# Editing a nanobody against a bacterial DUF86 protein

The target is a bacterial DUF86 domain-containing protein. The site considered here is largely helical and combines a hydrophobic patch with charged and polar side chains. The binder is a nanobody of 118 residues.

Target sequence: MDKDSDQIYVEHIVQAIAALQAFTRGVRFEQFAQDLKTQSAVARQLEIIGEASKRLSAEFKSELGALPWKKIAGMRDFLIHDYLAIDLREVWQAATVDIKEVKAALESRRKMYKF

Starting nanobody: ELQLVESGGGLVQAGGSLTVSCAASGFTFSEYYMGWSRQAPGKERELVAYIYSDGSIKYEDTVKGRFTISRDNAKNTLYLQMNSLKPEDTAMYYCARLGFLPRSVAYWGQGTQVTVSG

Predicted starting complex, target first:
């Protein structure tokens, strides 16, 4: 198990979440649904979160076991292979709602080790 | 703490009706799309109905026209009204919180049994 590797992937996830928040700030779903550029940018960040989550150690993930890590890690494969079949509402929910639980869990984990 | 607690299951005659419900807590219910899965004896769990946070609804073909999913965001409660029940609807019914892309069940409860006789 490589503790330094987990930190790298956590940083990638945190940065991707920050990008999602920036891309969706002030945006309504109706605007997102008509904006292919933002759709592509959001999908890319969700793919990064999925891939980085897949690379997190089993030990790290077990400490955050309330999260559905298998589903989170699977986002990349789904977005790449079934992209045109996805309902944009589902992409929007992943980017604006679902990732908040990942962010909160990562922040809570960091606070546990701060002095 | 995230909790999904199903209730309302029971024994019902074929052709009858039953409503199951799910009390949700530990998350902002109105932000998530929710669904009902079922698992019949010897079969895999299947998602039969789901409702998006904007109120849009989807059903599996096998229950379409017979089942109605609904939510009450003020009460943090999800419902499944089941009409014209058939013996093949006999299953454990699970409340599911959906997310991380389509038809993915992230969390579900302990289930409530629905048994259709006749």
């Amino acid at each position: 198990m490589d503790k330094d590797s987990d930190q790298i992937y956590v940083e990638h996830i945190v940065q991707a979440i920050a990008a999602l928040q920036a891309f969706t700030r002030g945006v309504r779903f109706e605007q997102f649904a008509q904006d292919l550029k933002t759709q592509s940018a959001v999908a890319r960040q969700l793919e990064i979160i999925g891939e980085a989550s897949k690379r997190l150690s089993a030990e790290f993930k077990s400490e955050l076991g309330a999260l559905p890590w298998k589903k989170i890690a699977g986002m990349r494969d789904f977005l790449i292979h079934d992209y045109l079949a996805i309902d944009l509402r589902e992409v929007w929910q992943a980017a604006t709602v679902d990732i908040k639980e990942v962010k909160a869990a990562l922040e809570s984990r960091r606070k546990m080790y701060k002095f | 703490e995230l909790q999904l607690v199903e209730s309302g299951g029971g024994l019902v005659q074929a052709g009858g009706s039953l409503t199951v419900s799910c009390a949700a807590s530990g998350f902002t219910f109105s932000e998530y799309y929710m669904g009902w899965s079922r698992q019949a004896p010897g079969k895999e769990r299947e998602l039969v109905a789901y409702i998006y946070s904007d109120g849009s609804i989807k059903y599996e073909d096998t229950v379409k026209g017979r089942f109605t999913i609904s939510r009450d965001n003020a009460k943090n409660t999800l419902y499944l009204q089941m009409n014209s029940l058939k013996p093949e609807d006999t299953a454990m019914y699970y409340c599911a919180r959906l997310g991380f892309l389509p038809r993915s069940v992230a969390y579900w409860g302990q289930g409530t049994q629905v048994t259709v006789s006749g």

All structures and effects described here come from computation, not from experiment. Residues are numbered sequentially along each chain, not by an antibody scheme.

At the start, Phe100 and Leu101 in the binder's third binding loop, CDR3, rest on the hydrophobic patch, while CDR1 and CDR2 meet the target between Asp87 and Glu101. Each mutant is made from, and compared with, the best design so far, called the working design.

## Lys32 and Phe33

The binder receives lysine in place of Tyr32 and phenylalanine in place of Tyr33, and the predicted outcome for binding is essentially no change. Lys32 trades a hydrogen bond to target Glu101 for salt bridges with target Asp98 and Glu101, while Phe33 keeps a ring against target Glu90 and Gln93. Binder Asp54 loses its salt bridge to target Arg89, so gains and losses may cancel. Neither edit is kept.

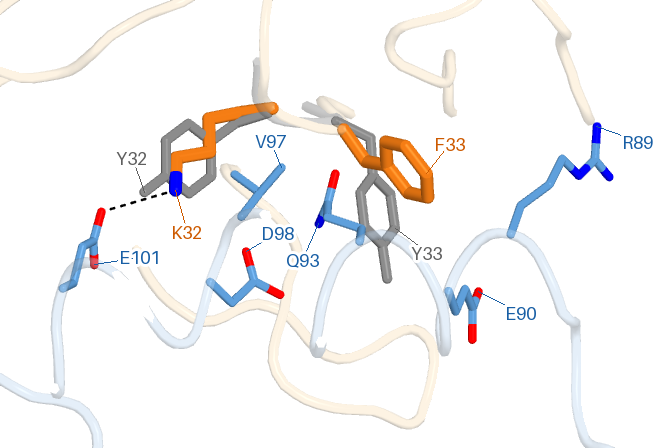
Lys32 and Phe33 near target Arg89, Glu90, Gln93, Asp98 and Glu101, with old side chains gray, new ones orange and target residues blue. In every panel, a dashed line is a polar contact in that particular model; the text goes by what most predictions agree on, which may be fewer bonds.

## Asp56 and Leu103

Predicted affinity for the mutant with aspartate in place of Ser56 and leucine in place of Arg103 goes up. A hydrogen bond from position 56 to target Arg89 becomes a salt bridge, and Leu103 lies against target Glu90, where the arginine had no stable partner. Either the charge pairing or the added packing could account for the gain. This mutant becomes the working design.

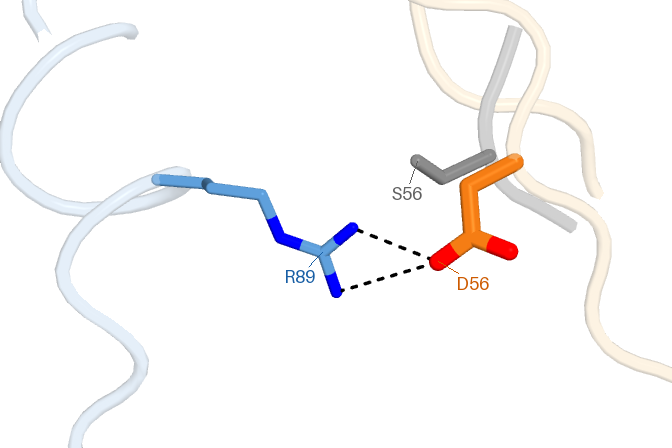
Aspartate in place of Ser56, beside target Arg89.

## Ile98 and Arg104

With isoleucine in place of Leu98 and arginine in place of Ser104, the binder is expected to bind far less tightly. In the working design, Leu98 only grazes target Asp98, and Ser104 hydrogen-bonds to target Lys71. The mutant cannot be placed reliably on the target, so repulsion between Arg104 and that lysine remains a conjecture. Both edits are dropped.

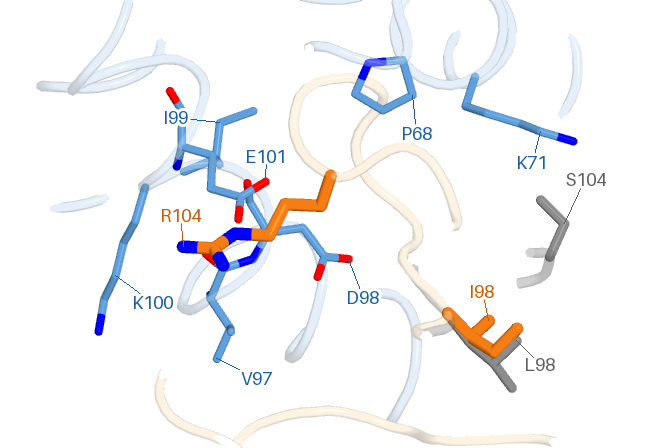
Ile98 and Arg104 laid onto the working design's pose, near target Pro68, Lys71 and Asp98.

## Trp56 and Pro105

With tryptophan in place of Asp56 and proline in place of Val105, the modelled affinity for the target rises. The edited positions do not explain this: Trp56 gives up the salt bridge to target Arg89, and Pro105, like the valine, only brushes target Lys71. Elsewhere, binder Lys58 gains a salt bridge to target Glu90, and binder Ala106 settles against target Lys71. Proline may help by stiffening CDR3. Both edits enter the working design.

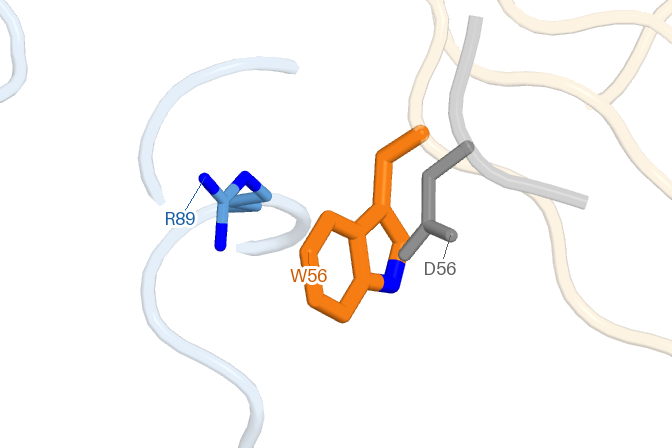
Tryptophan in place of Asp56, with target Arg89.

## Gln33 and Met101

Glutamine in place of Tyr33 and methionine in place of Leu101 are predicted to render the binder far less potent at binding the target. Gln33 contacts target Gln93 but lacks the tyrosine's packing against target Glu90 and its hydrogen bond to the backbone of target Arg89. Met101 keeps most of the hydrophobic patch but loses target Ala94. Either loss may loosen the fit, and the working design stands.

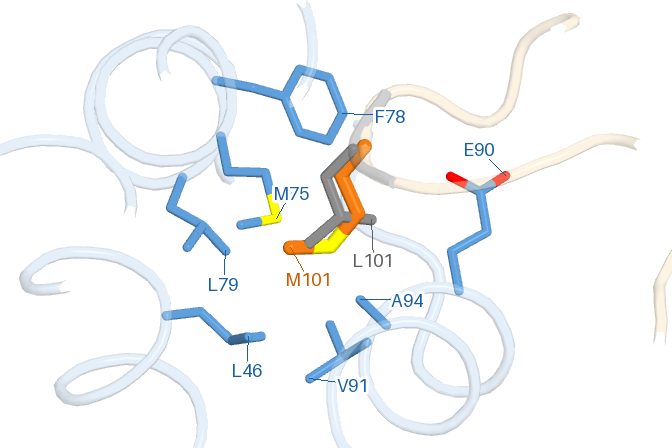
Methionine in place of Leu101, among target Met75, Phe78, Leu79, Val91 and Ala94.

## Asn56 and Arg102

Introducing asparagine in place of Trp56 and arginine in place of Pro102 should make binding much weaker. Asn56 scarcely reaches target Arg89. Arg102 makes a backbone hydrogen bond to target Glu90 but abandons target Phe78, whose aromatic face suits the nonpolar proline ring. Binder Tyr33 and Lys58 also lose their contacts with target Glu90, which suggests a wider disturbance. The edits are set aside.

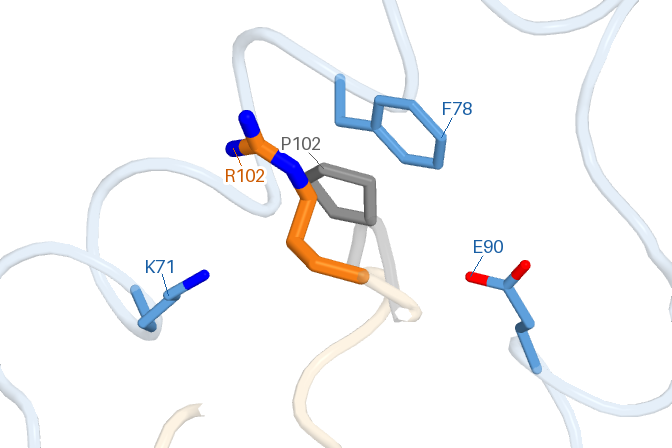
Arginine in place of Pro102, with target Lys71, Phe78 and Glu90.

## Gln33 and Glu104

The binder is given glutamine in place of Tyr33 and glutamate in place of Ser104, and the computed outcome for binding is a decline. Glu104 turns the hydrogen bond to target Lys71 into a salt bridge, but Gln33 again holds only target Gln93. The new charge pair apparently does not make up for the missing ring, and neither edit is retained.

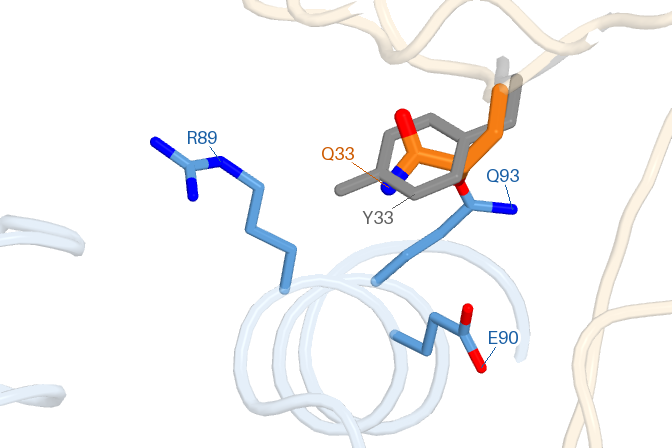
Glutamine in place of Tyr33, with target Arg89, Glu90 and Gln93.

## Asp52 and Arg100

Predicted affinity for the mutant with aspartate in place of Tyr52 and arginine in place of Phe100 goes down sharply. No dependable pose emerges, but the former contacts suggest two causes. Tyr52 hydrogen-bonds to target Glu90, which an aspartate could repel, and Phe100 nestles against target Pro68, Ile72 and Met75, a poor setting for a charge. The working design is unchanged.

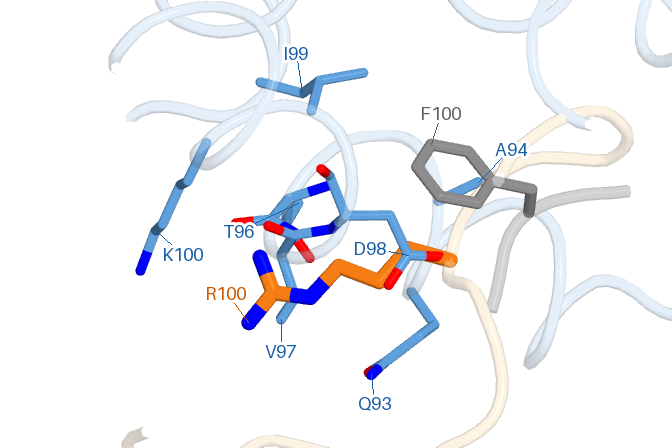
Arg100 laid onto the working design's pose, near target Ala94, Val97 and Asp98.

## Arg33 and Thr57

With arginine in place of Tyr33 and threonine in place of Ile57, the binder is expected to bind less tightly. Arg33 still lies along target Glu90 and Gln93, but hydrogen-bonds to the latter instead of the backbone of target Arg89. Binder Lys58 loses its salt bridge to target Glu90. Position 57 makes no lasting contact in either form, so Arg33 is the likelier cause. The mutant is not adopted.

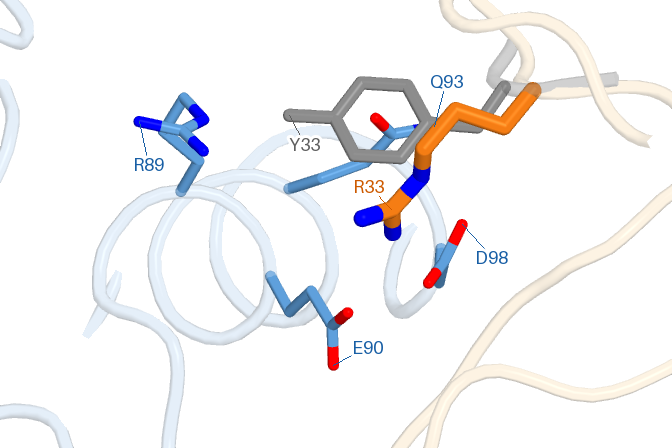
Arginine in place of Tyr33, with target Arg89, Glu90, Gln93 and Asp98.

## Leu33 and Arg103

With leucine in place of Tyr33 and arginine in place of Leu103, the computed affinity falls steeply. Arg103 forms salt bridges with target Asp87 and Glu90, yet Leu33 touches only target Gln93, and binder Tyr52 and Lys58 lose their polar contacts with target Glu90. The new salt bridges seem to come at the expense of existing interactions. Both edits are discarded.

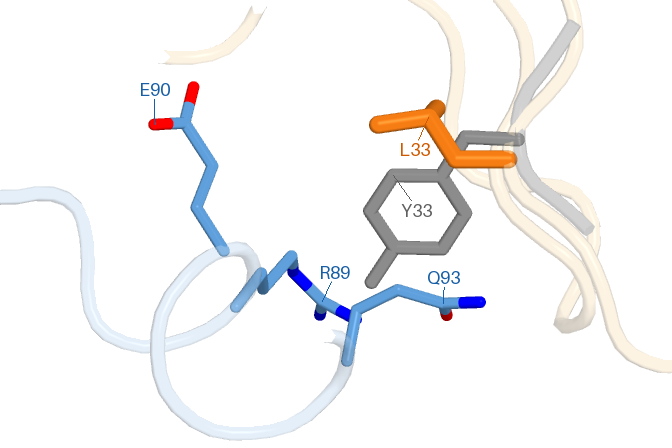
Leucine in place of Tyr33, with target Arg89, Glu90 and Gln93.

## Leu33 and Arg102

Leucine in place of Tyr33 and arginine in place of Pro102 render the binder far less potent in predicted binding. The complex is too uncertain to read new contacts from. The edits remove the rings that meet target Glu90 and Phe78, plausibly weakening both parts of the site at once. Neither is carried forward.

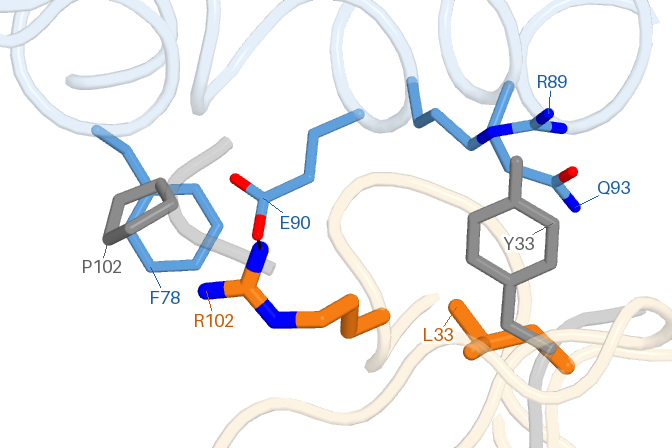
Leu33 and Arg102, with target Phe78, Arg89, Glu90 and Gln93.

## Asn52 and Glu106

Putting asparagine in place of Tyr52 and glutamate in place of Ala106 should make binding much weaker. Asparagine may be too short to cover target Arg89 and Glu90 as the tyrosine does, and glutamate may crowd the spot where alanine meets target Lys71. Without a trustworthy pose, neither idea can be checked. The working design remains.

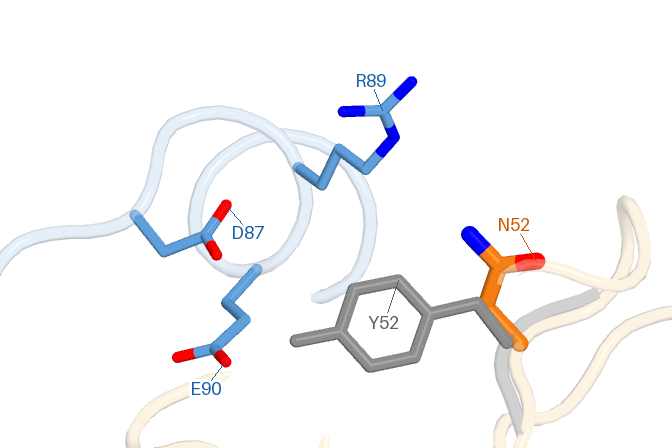
Asn52 laid onto the working design's pose, near target Asp87, Arg89 and Glu90.

## Phe33 and Leu97

The binder takes phenylalanine in place of Tyr33 and leucine in place of Arg97, and the predicted outcome is a large decline in binding. Its placement is unresolved, but the edits remove the tyrosine hydroxyl and the salt bridge to target Glu101. Since Phe33 is tolerated alongside Lys32, suspicion falls on Leu97, although that comparison involves an earlier design. The pair is dropped.

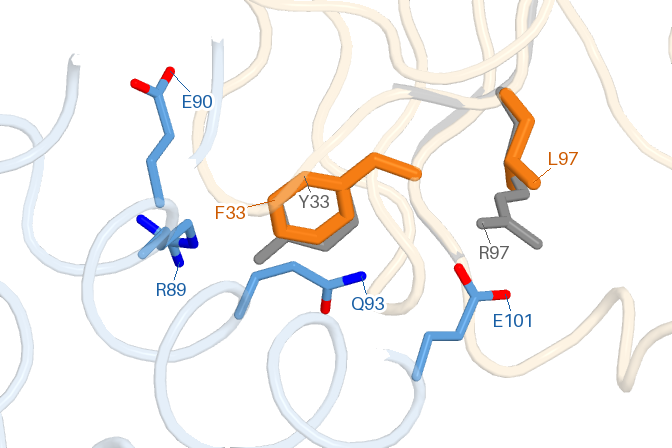
Phe33 and Leu97 laid onto the working design's pose, near target Arg89, Glu90, Gln93 and Glu101.

## Gly31 and Ser50

Predicted affinity for the mutant with glycine in place of Glu31 and serine in place of Tyr50 goes down greatly. No convincing pose is found. Glycine cannot keep the salt bridge to target Lys100, and Tyr50, though it hardly meets target Glu90, may support neighbouring binder loops. Neither edit is kept.

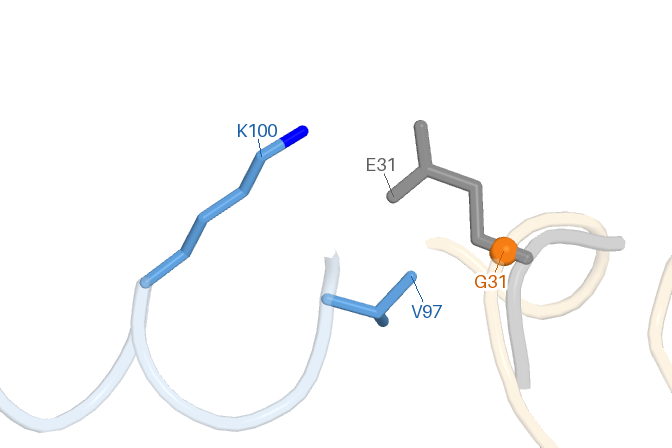
Glycine in place of Glu31, with target Val97 and Lys100.

## Ser99 and Met102

With serine in place of Gly99 and methionine in place of Pro102, the binder is expected to bind much less tightly. Gly99 only skims target Lys71 and Asp98, while Pro102 rests on target Phe78. Glycine and proline both have unusual backbone preferences, so replacing them may reshape CDR3, though there is no reliable structure to show it. The edits are rejected.

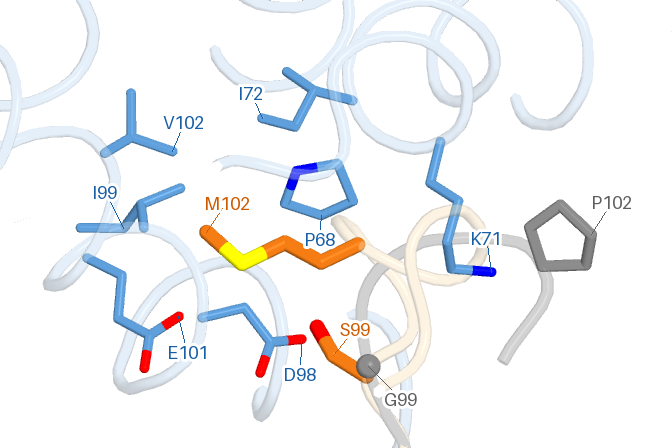
Ser99 and Met102 laid onto the working design's pose, near target Pro68, Lys71, Ile72 and Asp98.

## Trp33 and Glu101

With tryptophan in place of Tyr33 and glutamate in place of Leu101, the modelled affinity falls a long way. The mutant has no well-defined pose. Leu101 sits among target Met75, Phe78, Leu79, Val91 and Ala94, where burying a carboxylate is probably costly, and the larger ring at binder position 33 may also fit poorly. The working design stands.

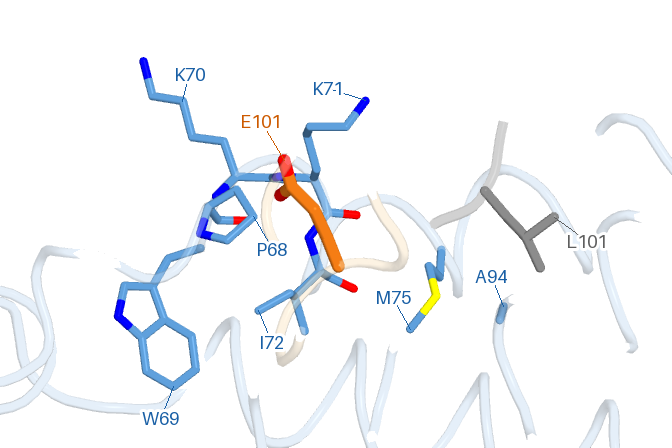
Binder Glu101 laid onto the working design's pose, near target Lys71, Ile72, Met75 and Ala94.

## Gln54 and Met102

Glutamine in place of Asp54 and methionine in place of Pro102 are predicted to render the binder far less potent at binding. The first removes a charge paired with target Arg89, and the second a ring lying on target Phe78. The new contacts are uncertain, but the result matches every other mutant lacking Pro102. Both edits are left behind.

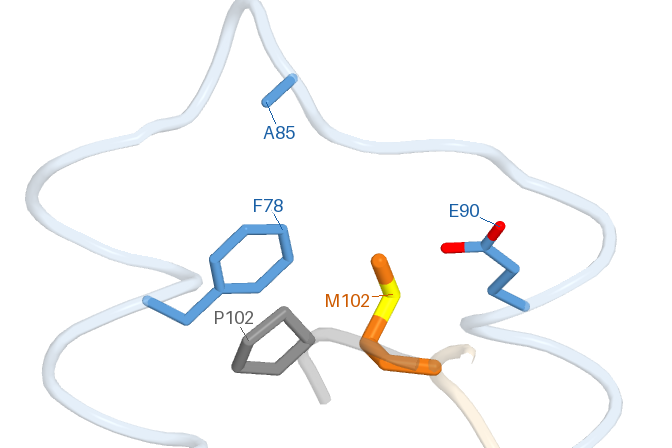
Methionine in place of Pro102, with target Phe78, Ala85 and Glu90.

## Asp56 and Thr57

Introducing aspartate in place of Trp56 and threonine in place of Ile57 should make binding tighter. Asp56 restores the salt bridge to target Arg89, while Thr57 has no steady partner. The gain comes even though binder Lys58 loses its bridge to target Glu90 and sits near the like charge of target Arg89. This suggests that the earlier gain with Trp56 owes more to Pro105, although no mutant isolates either. Both edits are kept.

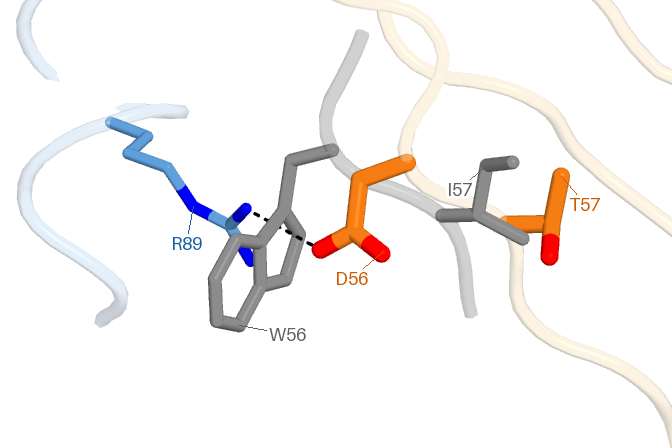
Asp56 and Thr57, with target Arg89.

## The design with Asp56, Thr57, Leu103 and Pro105

The last mutant is the best overall. It carries aspartate in place of Ser56, threonine in place of Ile57, leucine in place of Arg103 and proline in place of Val105. It is predicted to bind far better than the starting nanobody, with moderate confidence in the modelled interface.

Final nanobody: ELQLVESGGGLVQAGGSLTVSCAASGFTFSEYYMGWSRQAPGKERELVAYIYSDGDTKYEDTVKGRFTISRDNAKNTLYLQMNSLKPEDTAMYYCARLGFLPLSPAYWGQGTQVTVSG

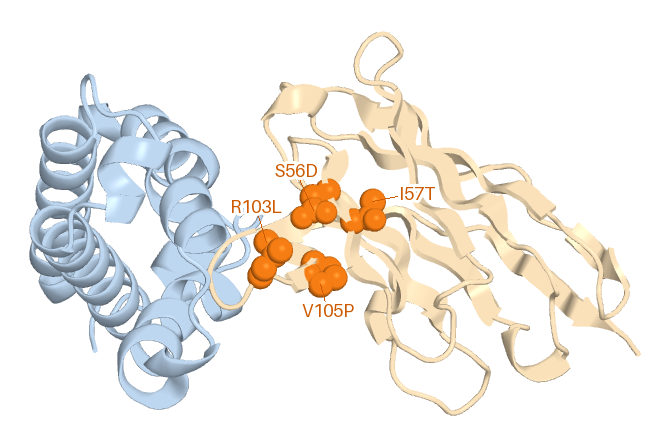
The final complex, with the target pale blue, the binder pale orange and side chains that differ from the start as orange spheres.

Because the edits come in pairs, the needs of individual positions are inferred. The predictions favor a nonpolar CDR3 tip: Phe100 against target Pro68, Ile72 and Met75, Leu101 in the patch around target Leu79 and Val91, and Pro102 on target Phe78, supported by Leu103 and Pro105. They also favor tyrosines at binder positions 33 and 52, which combine packing with hydrogen bonding around target Arg89, Glu90 and Gln93. Around these, the preferred charges are complementary, with binder Glu31, Asp56 and Arg97 facing target Lys100, Arg89 and Glu101, respectively.

The predictions disfavor charged residues at binder positions 100 to 102, the loss of Pro102, short polar residues at 52 and nonaromatic residues at 33, where only phenylalanine is ever tolerated as a substitute. They give no support to adding salt bridges at the cost of this aromatic and hydrophobic packing.